# Designing a minibinder against an Acinetobacter Sel1 repeat protein

Our target is a Sel1 repeat family protein from Acinetobacter.

Target sequence: MDLIKIIRKLNQIVSHKYHYSSPYHAFKMSESMHTYHRATSYEHLALNQRDPLDLDQLLSEKIQKYQRNAIWYFLHSALKGYSTAQYKLGMIYLQGQLGLSPDKKNAYKWLLLAANQGHLEAQHQLYRLYLQ

Starting binder: SLDWDDGSGRLSPRSFRKVLRVVAKLGRSQGMSPDEIENALFQVSEAFAAMGVISEDDINVDFFEELRNSEDSNATEEDEEDFLEAVEAVEAAA

Predicted complex (target, then binder):
């Protein structure tokens, strides 16, 4: 059983559902946008938990799971080339969102990728980082 | 064999984890790096969610980290049959 061949088959099935009259490039962008929206769903779940004034440890673990899932799906959307995801991931690193410590080095790498695709807010954030 | 939820037609979370273990075993036996295995786990999970075979809420990236570094035995014929059953469900949903 060839795993890469099966994964390629799975990707073709998903592509046909979303792009049965579209170019492959449009499919890849649609897939990355879907992945981005999944990331925002986990981000929303993590942010909408109440402060843990009387929370048990299980609720805290649930929030951490949502944060990690959100970061993971942002990462995979960004790796697929979605500039909105690259910008978002850059800002997550820059500000230390979703339980991360601030990391300007990783923020710069992701913001640069978004800016190189024409993402205007990423260009603005890079300019601010350069002047500091 | 895999457990399917009669009401939703989705894999149970336990069966989904079983399928992901098979993906990791196959990836290792076929020479994939841990990063390549993790990417394979992500791609399979995304395809299953996109086609309604799993709920997006059952995706657990901490489990992906566990599997990419695992030293499990090789996939058995039964493991491969389980994986193919899940893949056929994706095909049927198309």
């Amino acid at each position: 059983m060839d795993l890469i061949k099966i994964i390629r088959k799975l990707n073709q099935i998903v592509s046909h559902k979303y792009h049965y009259s579209s170019p492959y490039h449009a499919f890849k962008m649609s897939e990355s946008m879907h992945t981005y929206h999944r990331a925002t769903s986990y981000e929303h779940l993590a942010l909408n938990q109440r402060d843990p004034l009387d929370l048990d440890q299980l609720l805290s673990e649930k929030i951490q799971k949502y944060q990690r899932n959100a970061i993971w799906y942002f990462l995979h959307s960004a790796l697929k080339g979605y500039s909105t995801a690259q910008y978002k991931l850059g800002m997550i690193y820059l500000q230390g969102q979703l339980g991360l410590s601030p990391d300007k080095k990783n923020a710069y790498k992701w913001l640069l990728l978004a800016a190189n695709q024409g993402h205007l807010e990423a260009q603005h954030q890079l300019y601010r980082l350069y002047l500091q | 064999s895999l457990d399917w939820d009669d009401g939703s037609g989705r894999l149970s979370p336990r069966s989904f984890r079983k399928v992901l273990r098979v993906v990791a075993k196959l990836g290792r036996s076929q020479g994939m790096s841990p990063d390549e295995i993790e990417n394979a786990l992500f791609q399979v999970s995304e395809a299953f969610a996109a086609m309604g075979v799993i709920s997006e809420d059952d995706i657990n990236v901490d489990f992906f980290e566990e599997l990419r570094n695992s030293e499990d035995s090789n996939a058995t014929e039964e493991d491969e049959e389980d994986f193919l059953e899940a893949v056929e469900a994706v095909e049927a949903a198309a």

The structures and binding outcomes here are all computed predictions, and experiments might tell a different story.

## The middle of binder helix 2

Let's begin with E46→Y, on the binder's second helix, which is predicted to improve binding. The glutamate forms salt bridges with target R38 and K80 and rests against Y73. The tyrosine finds different partners, lying against target A26, M29, S30 and M33 and hydrogen bonding to Y20. Its neighbors relocate too: binder F42 trades target W72 and Y73 for H34. A ring tipped with a hydroxyl seems well suited to this methionine-rich patch. We take this variant as our working design.

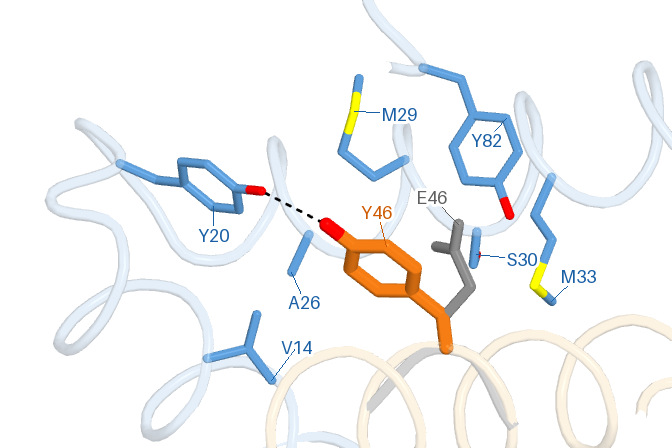
E46→Y near target Y20, A26, M29, S30 and M33, with the old binder overlaid on the new pose, the old side chain gray, the new one orange and target residues blue. These views use one predicted model apiece and draw its polar contacts as dashes; the text counts only contacts that most of the models share.

One turn along the helix, A50→G is expected to reduce affinity. The alanine's methyl group touches target V14 and Y18, and glycine gives that up. Its backbone now hydrogen bonds to target K17 as well as Y18, and binder Y46 gains contacts at target M33 and H34. Apparently these cannot make up for the lost packing, or perhaps for glycine's tendency to loosen a helix. We keep alanine.

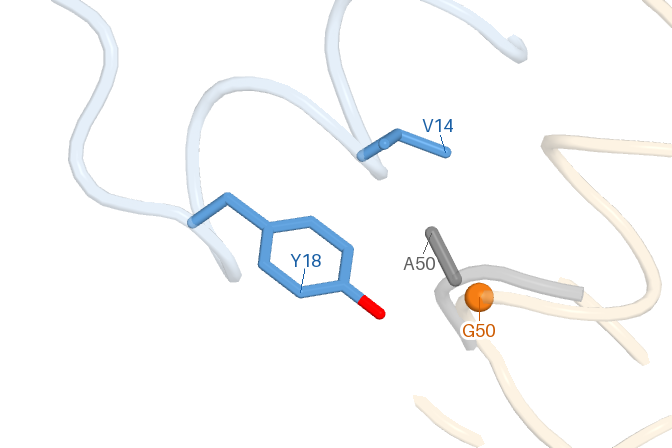
A50→G beside target V14 and Y18.

## Facing the target's first helix

Now take A40→L/E91→P, on binder helices 2 and 4. This pair is predicted to be severely damaging. Beforehand, A40 just grazes target L3 and I7, while E91 lies against target K9 and I13 and pairs with the lysine's charge. Afterward, the binder cannot be placed reliably, so we have no new contacts to read. Proline in a helix is a natural suspect, but leucine could also be crowding the interface.

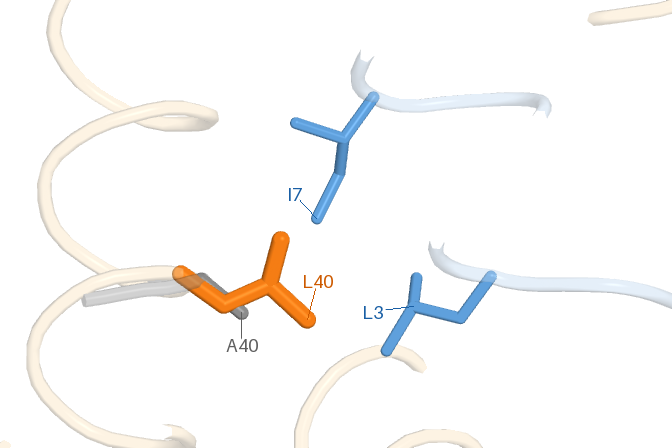
A40→L, overlaid on the earlier pose, with target L3 and I7.

With A47→V/I59→T, we get a poorer predicted binder. On helix 2, valine keeps alanine's contact with target L10 and also reaches N11 and V14. In the following loop, though, threonine loses isoleucine's hold on target M33 and H37. The binder shifts, so that its V87 meets target L10 and its V90 leaves target I13. The cost could come from extra bulk at 47, a more polar residue at 59, or both.

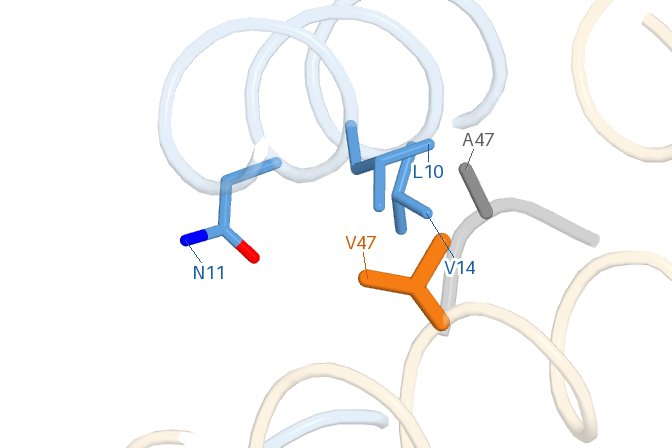
A47→V among target L10, N11 and V14.

The combination A40→M/F42→M/E91→R is predicted to impair binding. Binder M40 reaches target I7 more fully than alanine does, but M42 loses the phenylalanine's contact with target H34. Binder R91 still touches target I13 and, being positive, cannot keep the salt bridge to K9. The pose also moves, separating binder A47 from target L10. One added contact probably fails to cover those losses.

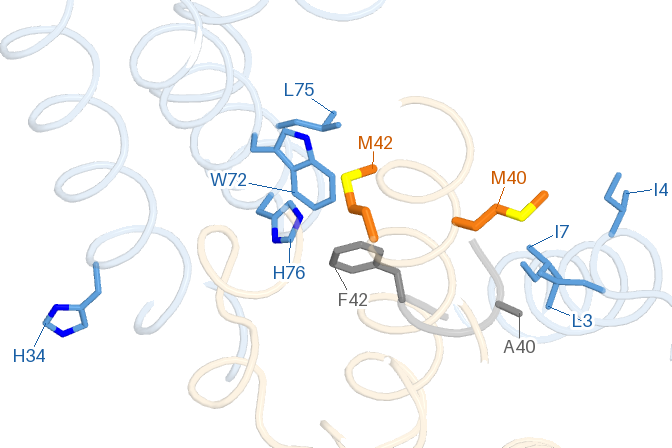
F42→M and A40→M, with target residues including L3, I7, H34 and W72.

Next comes Q30→L/V44→R/A47→R, which is expected to reduce affinity sharply. In the working design, Q30 on helix 1 hydrogen bonds to the target backbone at M1 and L3, something a leucine side chain cannot do. Binder V44 and A47 sit against target I7 and L10, where long, charged arginines would probably fit badly. No dependable bound arrangement emerges, and we cannot divide the blame.

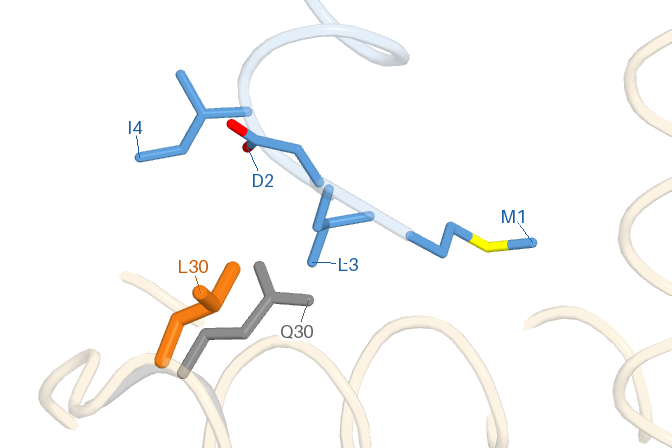
Q30→L, superimposed on the earlier pose, beside target M1, D2, L3 and I4.

## Binder helices 2 and 4 together

What about Y46→E/E91→R? Together they are predicted to be damaging. Returning to glutamate gives up the hydrogen bond to target Y20 and the packing around M29 and M33, leaving a contact with H34. Binder R91 again loses target K9. As the binder repositions, its E38 and F42 reach target Y42, while its A47 leaves target L10. This fits our earlier reading of the tyrosine, although the arginine may contribute.

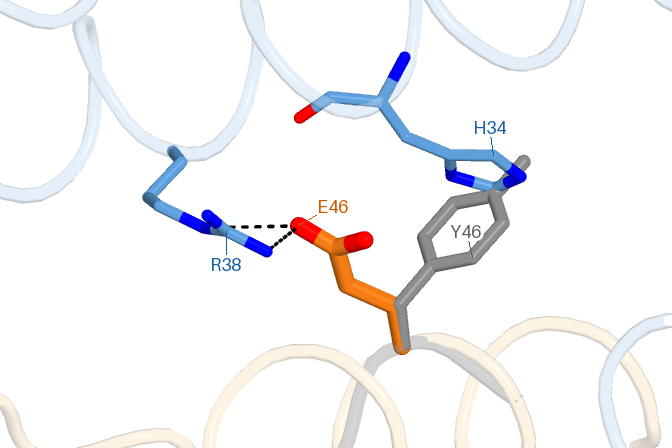
Y46→E near target H34 and R38, with the old binder overlaid on the new pose.

The variant A40→L/V87→F/E91→D is a far poorer predicted binder, with no trustworthy placement on the target. Binder V87 normally sits against target I6, where phenylalanine may be too large. Aspartate keeps the charge at 91 but has less reach toward target K9, and leucine at 40 adds bulk near target L3 and I7. Both variants containing L40 fare very badly, yet neither tests it alone.

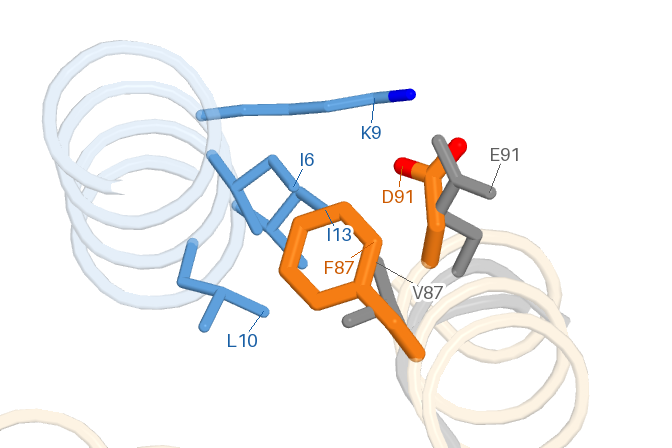
V87→F and E91→D, placed on the earlier pose, with target I6, K9, L10 and I13.

## Binder helix 3

Moving to the third helix, V61→N is predicted to be tolerated, with essentially no change. Valine only brushes target H37 and S41, and asparagine makes no lasting contact. There seems to be little to lose here in this pose. With nothing gained either, the working design keeps valine.

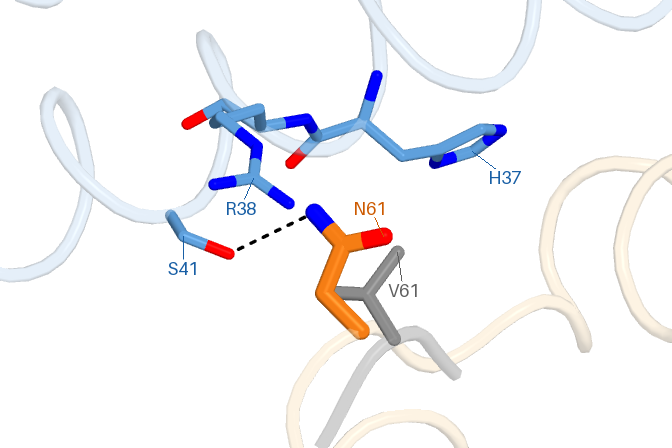
V61→N near target H37, R38 and S41.

## Around the target's N-terminal end

Consider Q43→V/E80→R, which is expected to reduce affinity. On helix 2, glutamine touches target I7 and F27 and hydrogen bonds to N11. Valine lies against I7, L10 and N11, without the hydrogen bond or the reach to F27. On helix 4, arginine touches target M1 just as glutamate does. Binder A40 and A94 gain contacts, but binder V23, L26 and V44 lose target L3, M1 and I7, respectively, suggesting that the hydrophobic face sits less snugly.

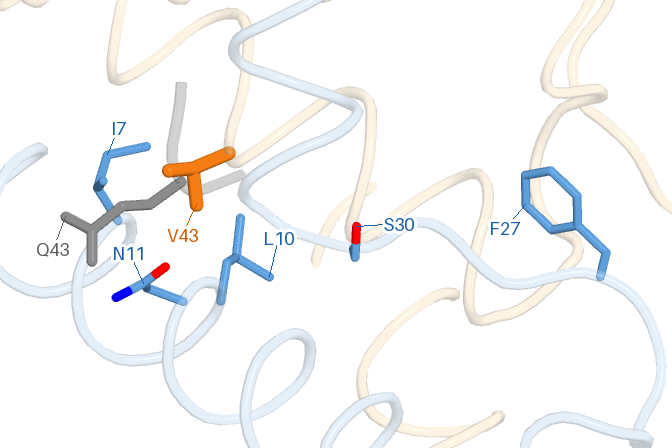
Q43→V with target I7, L10, N11, F27 and S30.

In different company, as Q43→V/V87→N/E91→L, that valine belongs to a set predicted to impair binding. It again leaves target F27, this time touching W72 alongside I7, L10 and N11. On helix 4, N87 only skims target I6 and L10, and L91 cannot form the salt bridge to target K9. The shifted binder gains a salt bridge from its D35 to target K65, but loses packing at target L3, I7 and V14, which may matter more.

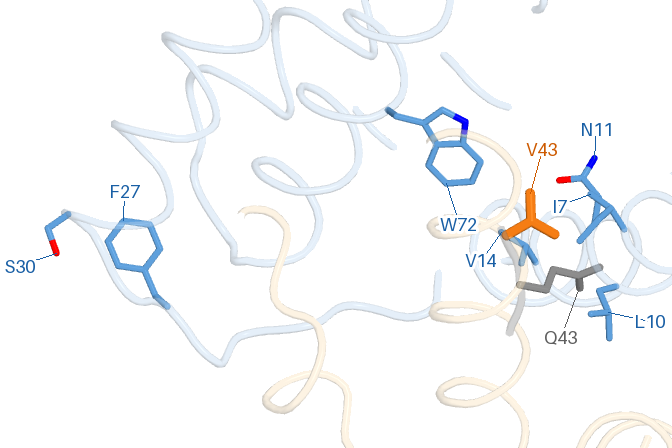
Q43→V surrounded by target residues including I7, L10, N11, F27 and W72.

Here is a single mutation on helix 4, F83→D, and it is predicted to impair binding drastically. The phenylalanine nestles among target M1, L3 and I6, all hydrophobic. With aspartate, the prediction no longer settles on a credible complex. This time we can assign the effect to one position. The likely reason is that we remove a broad nonpolar surface and put a charge where it has no partner.

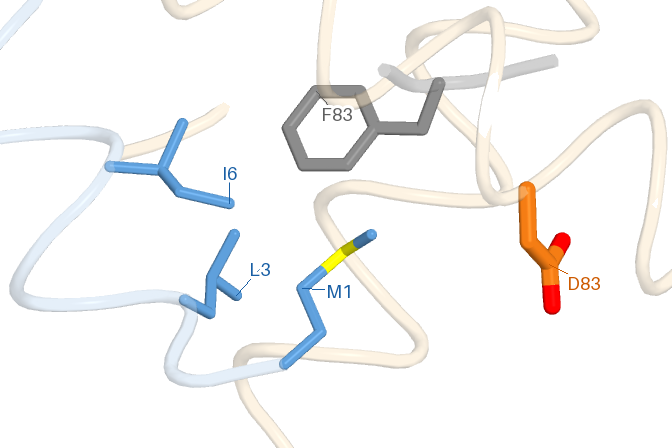
F83→D, overlaid on the earlier pose, among target M1, L3 and I6.

One turn away, E80→K leaves expected affinity about the same. Both side chains rest against target M1 despite their opposite charges, as arginine does too. That suggests the contact uses the carbon stem of the side chain, with the charged tip mattering little. We retain glutamate, so the working design still carries only E46→Y.

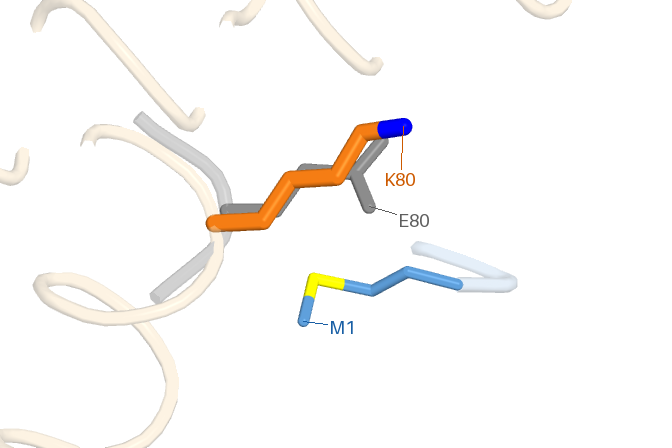
E80→K next to target M1.

Taken together, F42→V/E80→D/V90→S are predicted to be highly damaging. Each shrinks a contacting side chain: binder F42 touches target H34, E80 touches target M1, and V90, on helix 4, covers target L10 and I13. The variant's position is too uncertain to give contacts. Since position 80 accepts lysine, I suspect the lost packing at 42 or 90, though aspartate is untested alone.

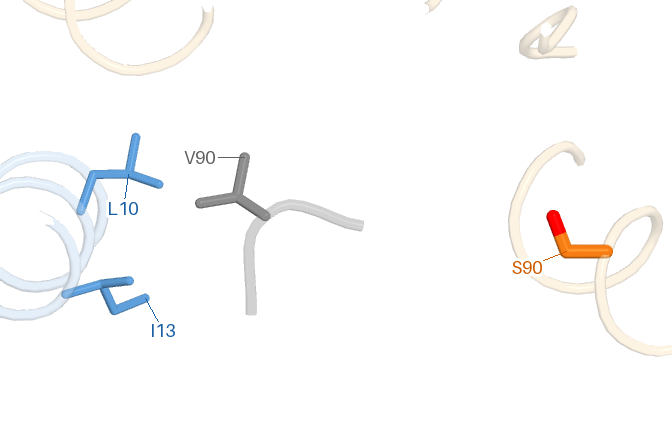
V90→S, superimposed on the earlier pose, with target L10 and I13.

## Binder helix 2 and the loop beyond it

Now we try N39→R/F42→Y/I59→V, which is expected to enhance affinity. Asparagine at 39 has no stable partner, whereas arginine lies against target F27. Tyrosine at 42 keeps target H34 and adds M33. In the loop, valine preserves the contacts with target M33 and H37 that are missing in the threonine variant. Meanwhile, binder Q43 loses its hydrogen bond to target N11, and binder E91 loses its packing against target K9. Broader coverage by helix 2 plausibly outweighs this, though no mutation can claim the credit alone. All three enter the working design.

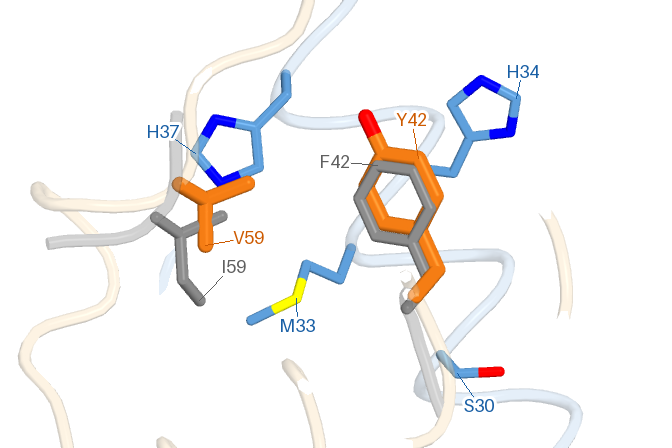
F42→Y and I59→V with target S30, M33, H34 and H37.

From there, E38→G/V44→E/V59→F gives a much poorer predicted binder, with no reliable bound position. Binder E38 only grazes target H34, but glycine could weaken helix 2. Glutamate at 44 puts a charge where valine meets target I7, and phenylalanine at 59 may overfill the space beside target M33 and H37. Any of these could contribute, and we keep none.

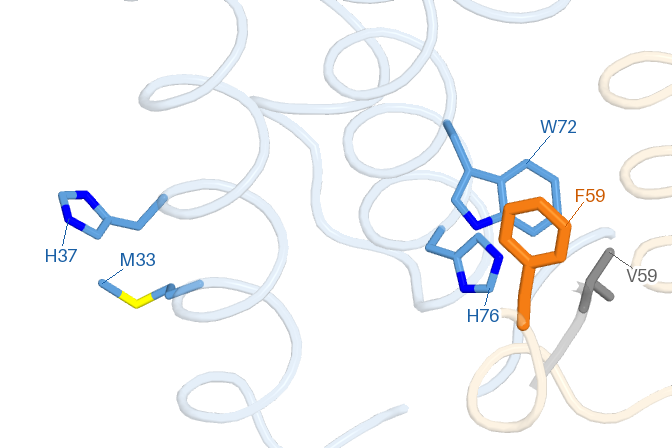
V59→F near target M33, H37, W72 and H76.

The pair A49→Y/D57→S is predicted to be advantageous. On helix 2, alanine hardly reaches target M33, while tyrosine lies against it and hydrogen bonds to target T84. Binder E56 switches its own hydrogen bond from target T84 to H37. Loop position 57 has no persistent target contact before or after. The tyrosine offers the more visible explanation, but serine could act through the loop's shape or charge. We carry both forward.

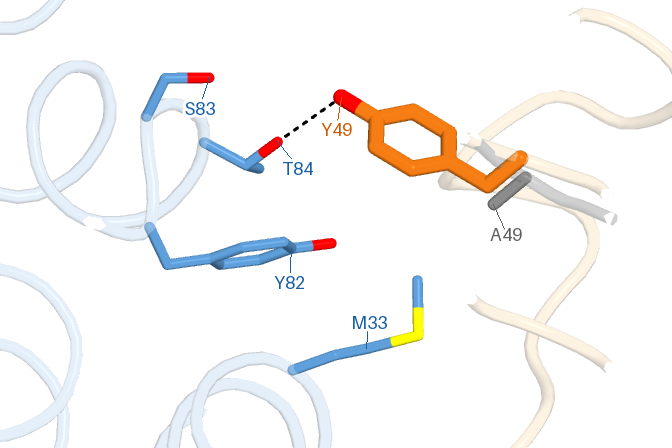
A49→Y beside target M33, Y82, S83 and T84.

## The whole interface

That brings us to the best design overall, N39→R/F42→Y/E46→Y/A49→Y/D57→S/I59→V. It is a far better predicted binder than the starting design, and its interface is modelled with confidence.

Final binder: SLDWDDGSGRLSPRSFRKVLRVVAKLGRSQGMSPDEIERALYQVSYAFYAMGVISESDVNVDFFEELRNSEDSNATEEDEEDFLEAVEAVEAAA

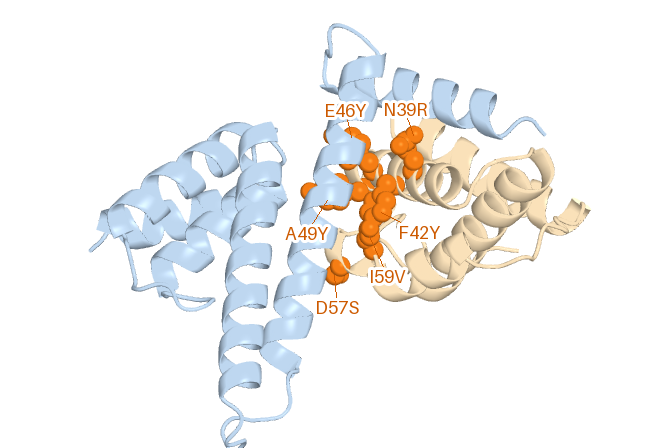
The final complex, with the target pale blue, the binder pale orange and side chains that differ from the start as orange spheres.

So what does this target want? Along its first helix, the predictions favor a hydrophobic binder surface. That means a large nonpolar side chain at 83 against target M1, L3 and I6, supported by binder V23, L26 and M32. Compact nonpolar residues at binder 44, 47, 50, 87 and 90 cover target I6, I7, L10 and V14. At the edges, binder Q30 hydrogen bonds to the target backbone and binder E91 pairs with target K9, though neither is tested alone.

Around target M33, the predictions favor aromatic residues on helix 2. Tyrosine at 46 has the clearest support, while those at 42 and 49 arrive within favorable combinations. Valine or isoleucine suits binder 59, and binder Q43 and R39 reach target F27, with the arginine also pairing with target E31 in the final model.

They disfavor aspartate at 83 and glycine at 50. With less certainty, because the mutations come in groups, they also argue against charge at 44, bulk at 40 or 47, polar residues at 87 or 90, losing the ring at 42, and replacing Q43 or E91. Binder positions 61 and 80 appear more forgiving.